The target is a plasmid stabilization system protein from Pseudomonadota, possibly just one domain of it. The site is a mostly helical surface where hydrophobic and aromatic side chains lie among several glutamates, and the binder is a nanobody.

Target sequence: MGIVWTEEAIGDLEEILAYYYAEAGPATAQAVEERIVAEIMALTTFPERIRTSDRVPGARELVVRRLPYVVFVKGVPDGVVVLNVVHTARKFPE

Starting nanobody: QVQLQESGGGLVQPGGSLRLSCTASESGVRLLRAGWYRQISGKERELVARIRRLDGSTDYSDSVKGRFTITRDNTKNTVYLQMNSLKRGDTAVYYCNARIVSRGGLQEIWGQGTQVTVSS

A model of the two together, with the target as the first chain:
């Protein structure tokens, strides 16, 4: 199962990394990134964790455990496309 | 403050090989996307190859596919461009370009450029 990142999702993750680099340093930023990526990779085993998004039509949502982030994804025949990674308290762009 | 250290350029005959390297000079920095652009005399700067840290995906211009290979060493903040089967048309100044993250935030930085000359 493959994971494809949109430019938007890459930018989102880079902003998250920049935040944690400033607030907590490189090691913490890496751990946050690894958790987000691991939660996405786990969808190959636990696909029930994604649900239809009311907030982004045509997408599914994955809530990242123990971090304040939601990942928006789209399923494709051989994997998932990561559309965005956003803070759970953040107002969504529509 | 953060600078890219480039090496590996020079003069080579057609059919030869060169390996370029590009390293971020400061600790506490991570390369997010890095690669090379080149400027052939009289032309606009063009993408040659780049690689993303997140998923290892690569992007090559059509003119170099199959001849050039970009790789990275995340432990050294270094990216490499292996250039094989070099042609006279590959003669250019090669600029390392990187998007980095540090405590100072996100930055895009350019190296000073390395001359590659393919000539008999």
């Amino acid at each position: 199962m493959g994971i494809v990142w949109t430019e938007e999702a890459i930018g989102d993750l880079e902003e998250i990394l920049a935040y944690y680099y400033a607030e907590a340093g490189p090691a913490t930023a890496q751990a946050v990134e690894e958790r987000i990526v691991a939660e996405i990779m786990a969808l190959t085993t636990f696909p029930e964790r994604i649900r239809t998004s009311d907030r982004v039509p045509g997408a599914r949502e994955l809530v990242v455990r123990r971090l304040p982030y939601v990942v928006f994804v789209k399923g494709v025949p051989d994997g998932v496309v990561v559309l965005n990674v956003v803070h759970t308290a953040r107002k969504f762009p529509e | 403050q953060v600078q890219l250290q480039e090496s590996g350029g020079g003069l080579v005959q057609p059919g030869g090989s060169l390996r370029l390297s590009c390293t971020a000079s400061e600790s506490g920095v991570r390369l997010l996307r890095a690669g090379w652009y080149r400027q052939i005399s009289g032309k606009e700067r063009e993408l040659v190859a780049r690689i993303r840290r997140l998923d290892g995906s690569t992007d090559y211009s059509d003119s170099v596919k199959g001849r050039f290979t970009i790789t990275r060493d995340n432990t050294k903040n270094t990216v490499y461009l292996q250039m094989n089967s070099l042609k006279r048309g590959d003669t250019a100044v090669y600029y390392c370009n990187a998007r980095i993250v540090s405590r100072g935030g996100l930055q895009e930085i350019w190296g000073q450029g390395t001359q590659v000359t393919v000539s008999s």

Residues are numbered sequentially along each chain, not by an antibody scheme. Every structure and outcome here is a model's prediction, not an experimental result.

On the target, W5 sits on a strand, while I10, L13, L17, A18, Y21 and V37 lie on helices alongside the acidic E7, E14, E15 and E33. The nanobody reaches them with all three binding loops, CDR1, CDR2 and CDR3. Each mutant is built from the current lead and compared with it, beginning with the starting design.

Would R33D/R53K/V101Q/R103T disrupt binding to the target? Yes, binding is predicted to weaken. In CDR2, K53 only grazes the target's E33, where arginine forms a salt bridge. In CDR3, Q101 trades packing on target A18 for a hydrogen bond to the E14 backbone, and T103 rests on target Y21 and P26 without arginine's backbone hydrogen bonds. Binder position 33 makes no steady contact either way. The losses seem to outweigh the gains, though no single substitution can be blamed.

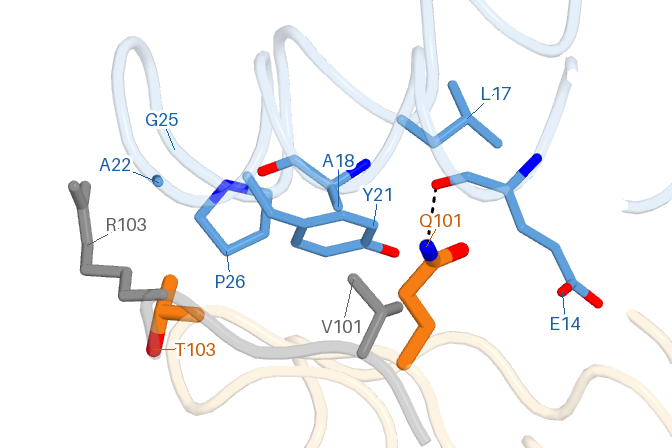
V101Q and R103T near target E14, A18, Y21 and P26, with old side chains gray, new ones orange and target residues blue. These views use one predicted model apiece and draw its polar contacts as dashes; the text goes by what most predictions agree on, which may be fewer bonds.

Does L106F weaken the interaction? Yes, it is predicted to. The CDR3 leucine packs against target E14 and A18, and the phenylalanine mutant has no reliable pose. A rigid ring may fit this patch of helix poorly.

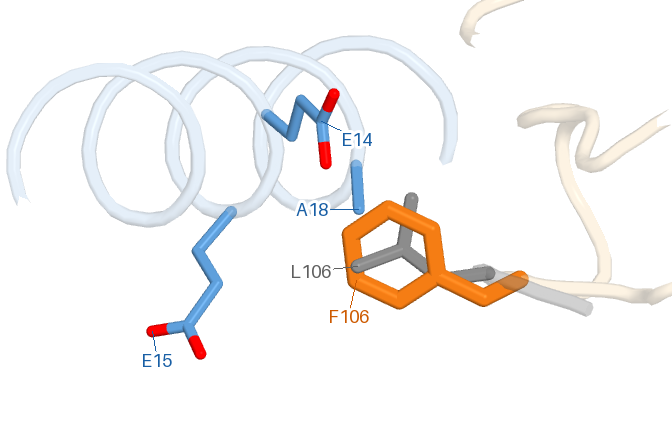
L106F beside target E14, E15 and A18.

Does V101A/S102T/G105Y/L106Y push affinity up or down? Down, and sharply, in the prediction. The model cannot place this mutant with confidence. Binder S102 and G105 have little or no contact to lose, so suspicion falls on V101 and L106, which both cover target A18.

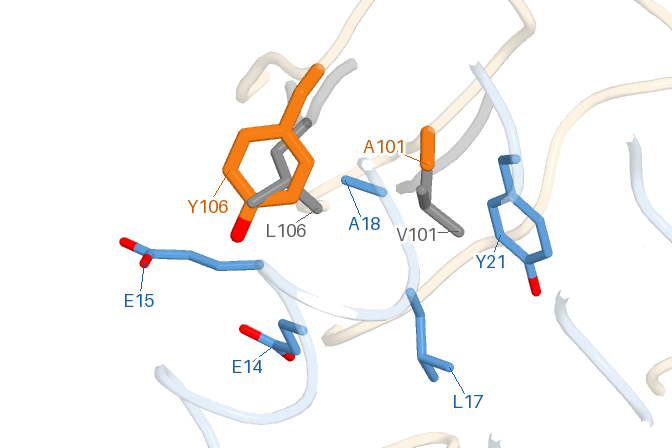
L106Y and V101A near target E14, A18 and Y21.

Imagine a binder that differs from the current lead only by V101A: how would its affinity compare? It is predicted to be far lower. Valine packs on target A18 and Y21, and trimming its two methyl groups is enough to leave the pose uncertain. Alanine is probably too small to fill that space.

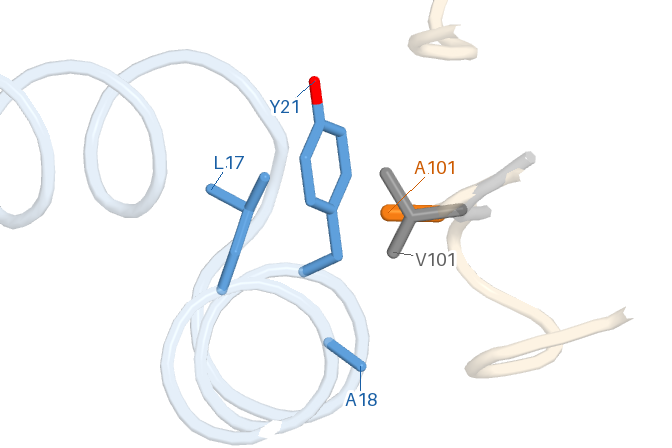
V101A facing target L17, A18 and Y21.

How does G28S/R30L/R53F/L106T rate as a modification? Very harmful to predicted binding, with no dependable pose. Binder G28 only brushes the target, but R30 in CDR1 hydrogen-bonds to target Y21 and Q30, and both R30 and R53 pair with target E33. Removing both charges while shrinking L106 plausibly takes away too much at once.

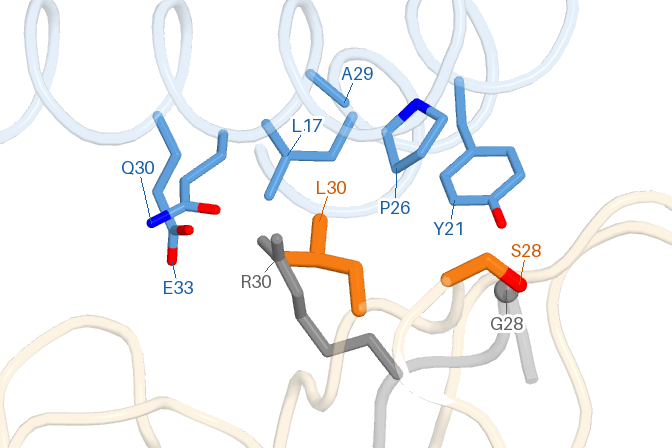
R30L and G28S near target Y21, Q30 and E33.

Following R52I/R99G/V101G/R103H, how does the binder compare with the current lead? It is predicted to bind far worse, and no convincing complex emerges. The substitutions remove the arginines that pair with target E7 and E14, and the one that hydrogen-bonds to the backbone of Y21 and A22. Given the alanine result, glycine at binder position 101 could be damaging enough alone.

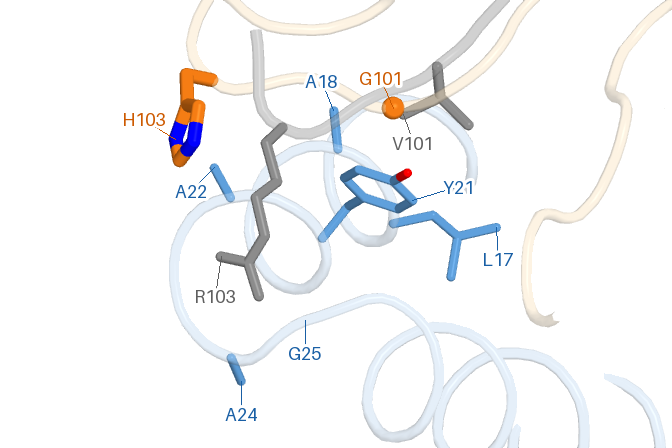
R103H and V101G near target A18, Y21 and A22.

Would L54F disrupt binding? No, it is predicted to enhance it. The CDR2 leucine touches target W5 and L13, whereas phenylalanine keeps both and reaches I10, E14, L17, E33 and V37. The larger ring appears to fill a mostly hydrophobic hollow that leucine leaves partly empty. Binder D55 also settles against target W5, although R30 loses its salt bridge. This mutant becomes the current lead.

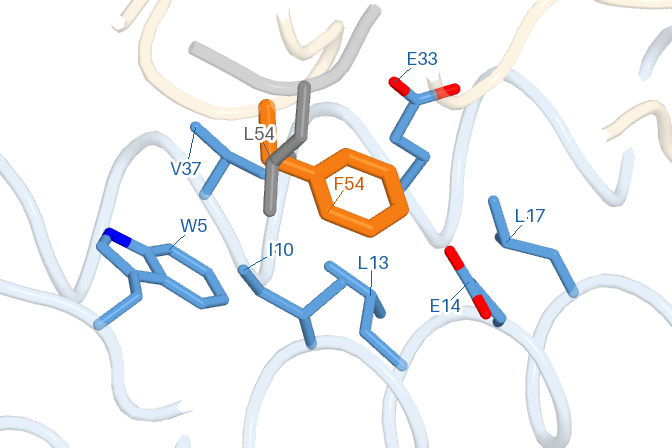
L54F among target W5, I10, L13, L17 and V37.

Does R53Y/D55E/R99D/L106V weaken the interaction? Yes, severely according to the model, which finds no trustworthy pose. The arginines that pair with target E33 and E14 are gone, and the residues packing on target W5 and A18 are altered. Aspartate at binder position 99 also puts a negative charge near E14, where repulsion is likely.

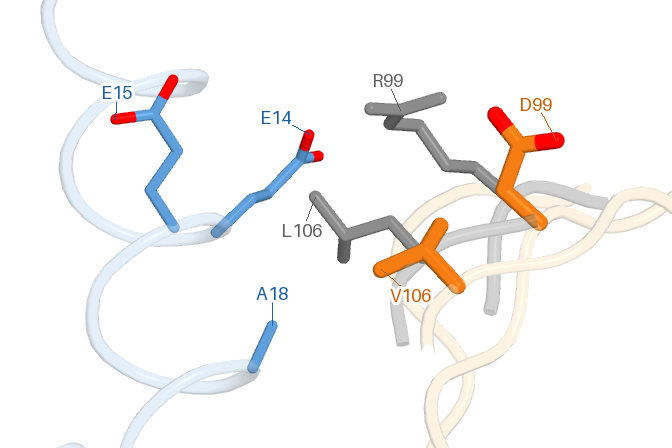
L106V and R99D near target E14, E15 and A18.

Does R33K/R103W move affinity up or down? Down, by the prediction. In the current lead, binder R33 forms a salt bridge with target E7, and lysine preserves it. W103 packs on target Y21, which the arginine now hardly reaches, but binder R30 loses its own packing there. The two may compete for the tyrosine, though the contacts do not settle the cause.

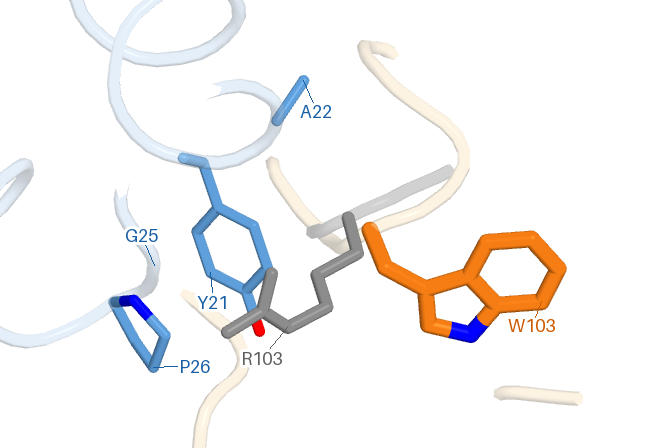
R103W near target Y21, A22 and P26.

How would affinity compare in a version carrying G28A/R30F/S57N/R99K? It is expected to be higher. Binder F30 gives up arginine's hydrogen bond to target Q30 and spreads across L17, Y21, P26 and Q30, a surface that seems to suit a flat, nonpolar side chain. The backbone of binder A28 hydrogen-bonds to target Y21, K99 keeps the E14 salt bridge while adding packing, and N57 makes no steady contact. The credit is shared, and all four carry forward into the new lead.

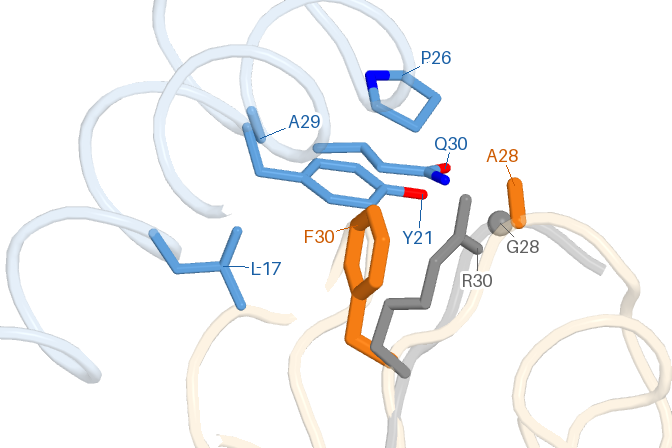
R30F and G28A against target L17, Y21, P26 and Q30.

How should we rate F30Q/D55N? Highly harmful, the model suggests. Glutamine holds on to target Y21 alone out of the ring's partners, and N55 drifts to the edge of target W5. Binder R33 also loses its salt bridges to target E7 and E14. Lost nonpolar coverage is a likely cause, but the two substitutions are not separated.

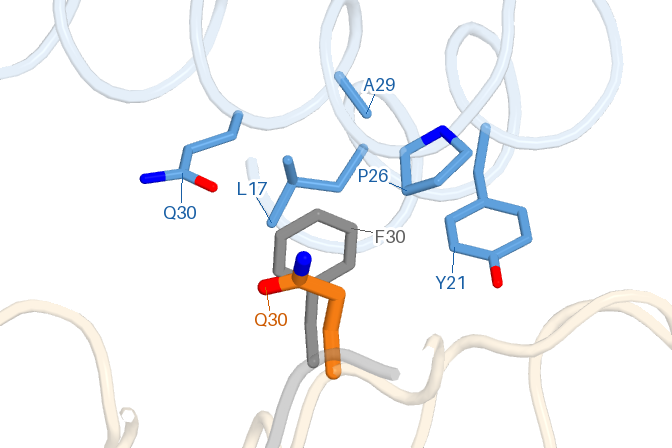
F30Q beside target L17, Y21, P26 and Q30.

After A28G/R52G, how does the binder compare with the current lead? It is predicted to bind better. Restoring glycine at 28 keeps the hydrogen bond to target Y21, which needs only backbone. G52 abandons a salt bridge to target E7 and packing on I10, while binder F54 regains a contact with target W5 that had lapsed. Glycine may let CDR2 settle more comfortably, but the contacts do not fully explain the gain. Both substitutions join the current lead.

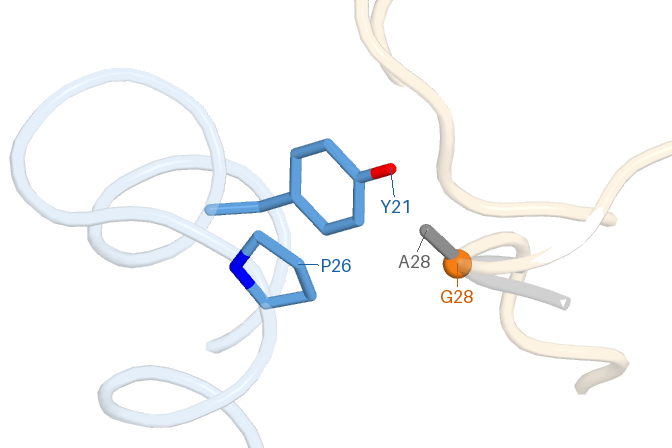
A28G near target Y21 and P26.

Would F30I disrupt binding? No, predicted binding looks essentially undisturbed. Isoleucine lets go of target P26 and A29 but still packs on L17, Y21 and Q30. Hydrophobic bulk over those residues seems to matter more than aromaticity. The current lead keeps its phenylalanine.

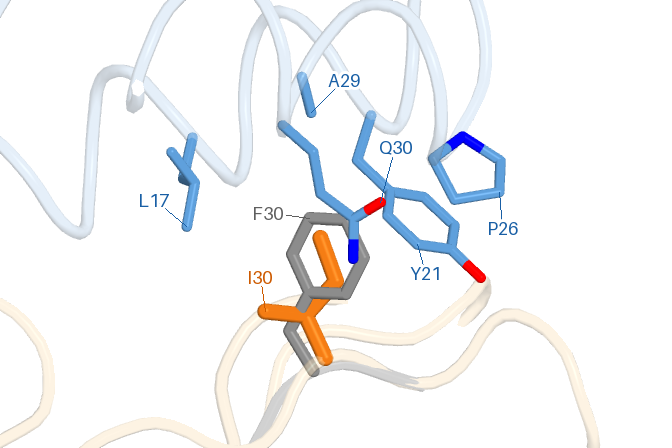
F30I against target L17, Y21, P26, A29 and Q30.

Does G28H/R53H/F54L/S102F weaken the interaction? Yes, the predicted loss is large, and the pose is uncertain. The mutant undoes the helpful ring at binder position 54 and replaces the arginine paired with target E33 by a shorter, mostly neutral histidine. It also adds bulk at binder positions 28 and 102, both close to target Y21.

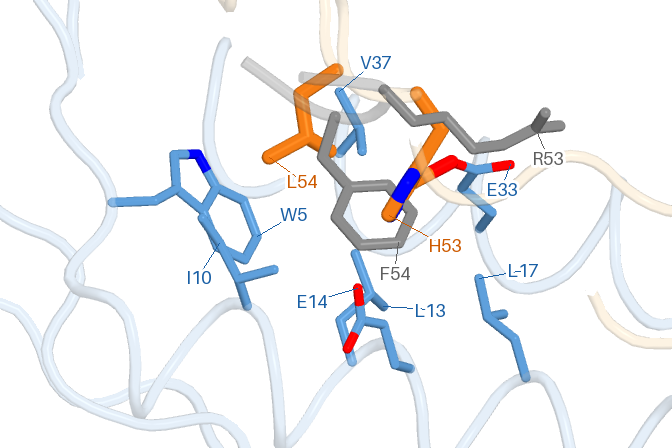
F54L and R53H near target W5, L13, L17 and E33.

Which way does L106W push affinity? Down, in the model. Leucine lies across target E14, E15 and A18, while tryptophan keeps only E15, and binder V101 loses touch with target L17. As with phenylalanine, a ring seems too bulky to sit snugly here.

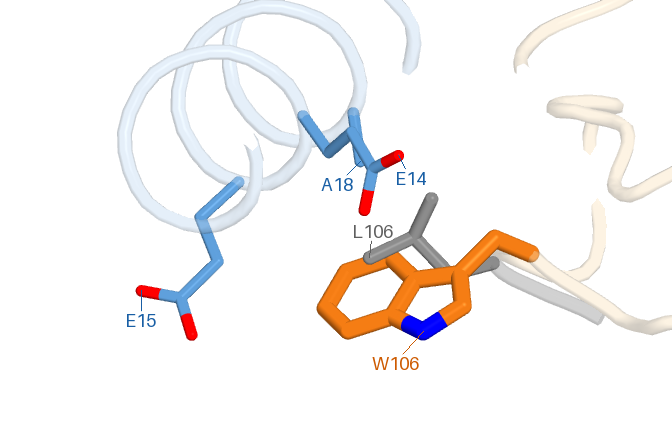
L106W beside target E14, E15 and A18.

Picture the current lead with L32I/R53V/D55E/S102L: how would its affinity compare? It is computed to be much lower, with no reliable pose. Valine cannot replace the salt bridge to target E33, and the CDR1 leucine on target E14 and the CDR2 aspartate on W5 both change shape. Position 102 has little contact to lose. The individual effects remain unresolved.

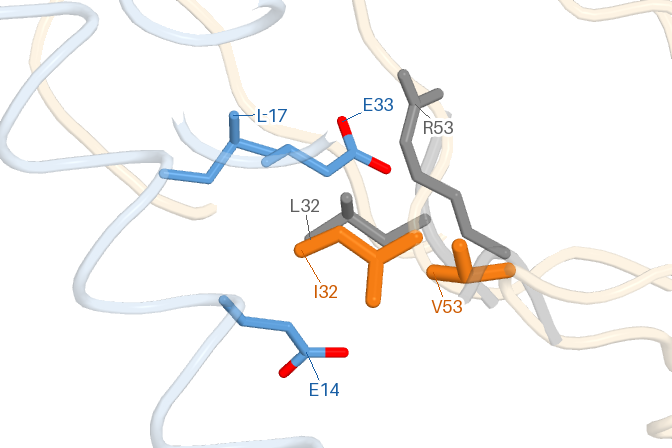
L32I and R53V near target E14, L17 and E33, with the mutant laid onto the earlier design's pose.

How does F54K rate? Very harmful to predicted binding. Of the ring's partners, lysine retains only packing on target E33. Although glutamates are nearby, a charged, slender side chain is apparently a poor match for the hollow lined by target W5, I10, L13, L17 and V37.

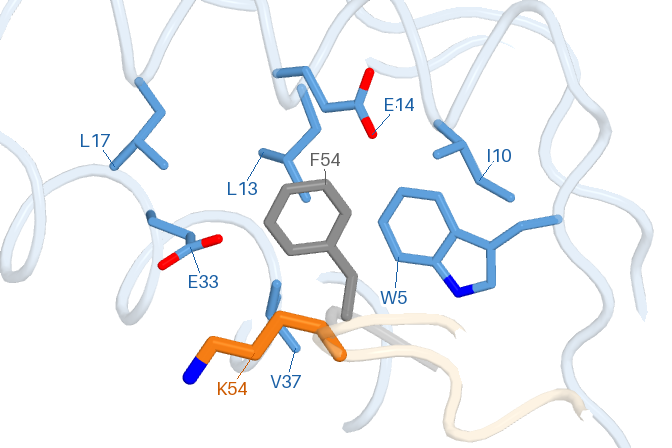
F54K among target W5, I10, L13, L17, E33 and V37.

With R53Y/V101F, how does the binder fare against the current lead? It is expected to bind far worse. Y53 still packs on target E33 but cannot form the salt bridge, and F101 keeps target A18 and Y21 while losing L17. Binder F54 also slips off target W5 and I10, suggesting that the disturbance spreads.

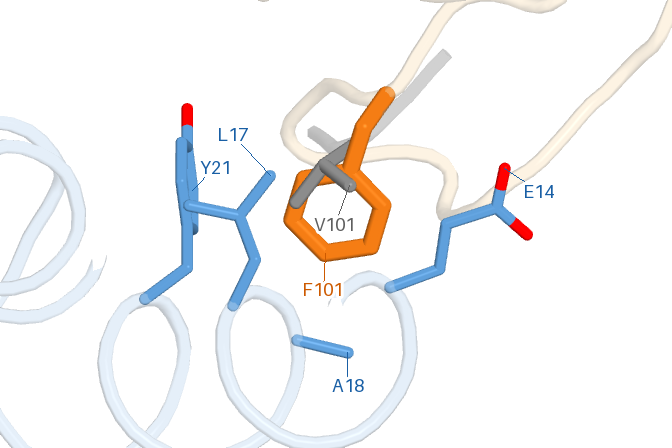
V101F near target L17, A18 and Y21.

Would V101Y disrupt binding? Yes, the model predicts a weaker interaction. Like phenylalanine, tyrosine touches target A18 and Y21 but misses L17. Binder R103 gains a backbone hydrogen bond to target Y21, while binder R33 loses its salt bridge to E7. With alanine apparently too small and rings too large, valine looks well sized.

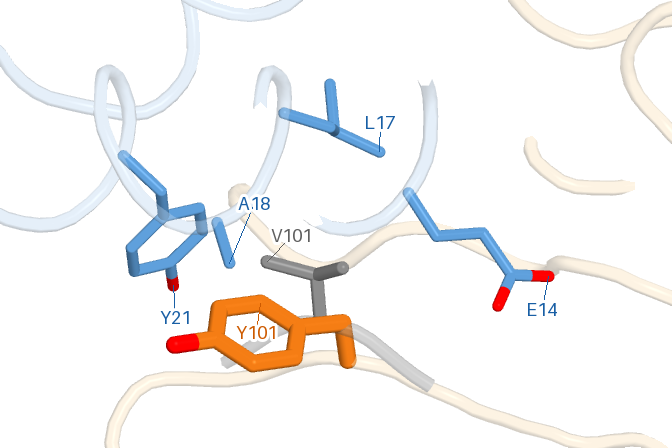
V101Y near target L17, A18 and Y21.

The best design overall is therefore the lead that emerged from A28G/R52G, which differs from the start by R30F/R52G/L54F/S57N/R99K. It has a confidently modelled interface and is predicted to bind far better than the starting nanobody.

Final nanobody: QVQLQESGGGLVQPGGSLRLSCTASESGVFLLRAGWYRQISGKERELVARIGRFDGNTDYSDSVKGRFTITRDNTKNTVYLQMNSLKRGDTAVYYCNAKIVSRGGLQEIWGQGTQVTVSS

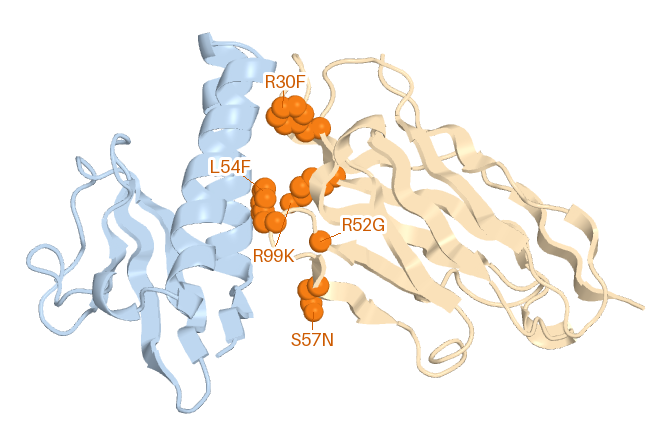
The final complex, with the target pale blue, the binder pale orange and side chains that differ from the start as orange spheres.

For this target, the predictions favor well-fitted hydrophobic side chains flanked by positive charges. The clearest preferences are phenylalanine at binder position 54, in the hollow around target W5, I10, L13, L17 and V37, and valine at 101, against target L17, A18 and Y21. Position 30 takes phenylalanine or isoleucine over target L17 and Y21, and leucine suits 106 along target E14, E15 and A18. Binder L32 and D55 add packing on target E14 and W5.

Around that core, the favored design pairs binder R33 with target E7, K99 with E14 and R53 with E33. Every mutant that replaces R53 fares worse, though always alongside other substitutions, while the salt bridge from position 52 appears dispensable. The predictions argue against lysine at 54, rings at 101 or 106 and shrinking 101, and more tentatively against glutamine at 30 or an acidic residue at 99.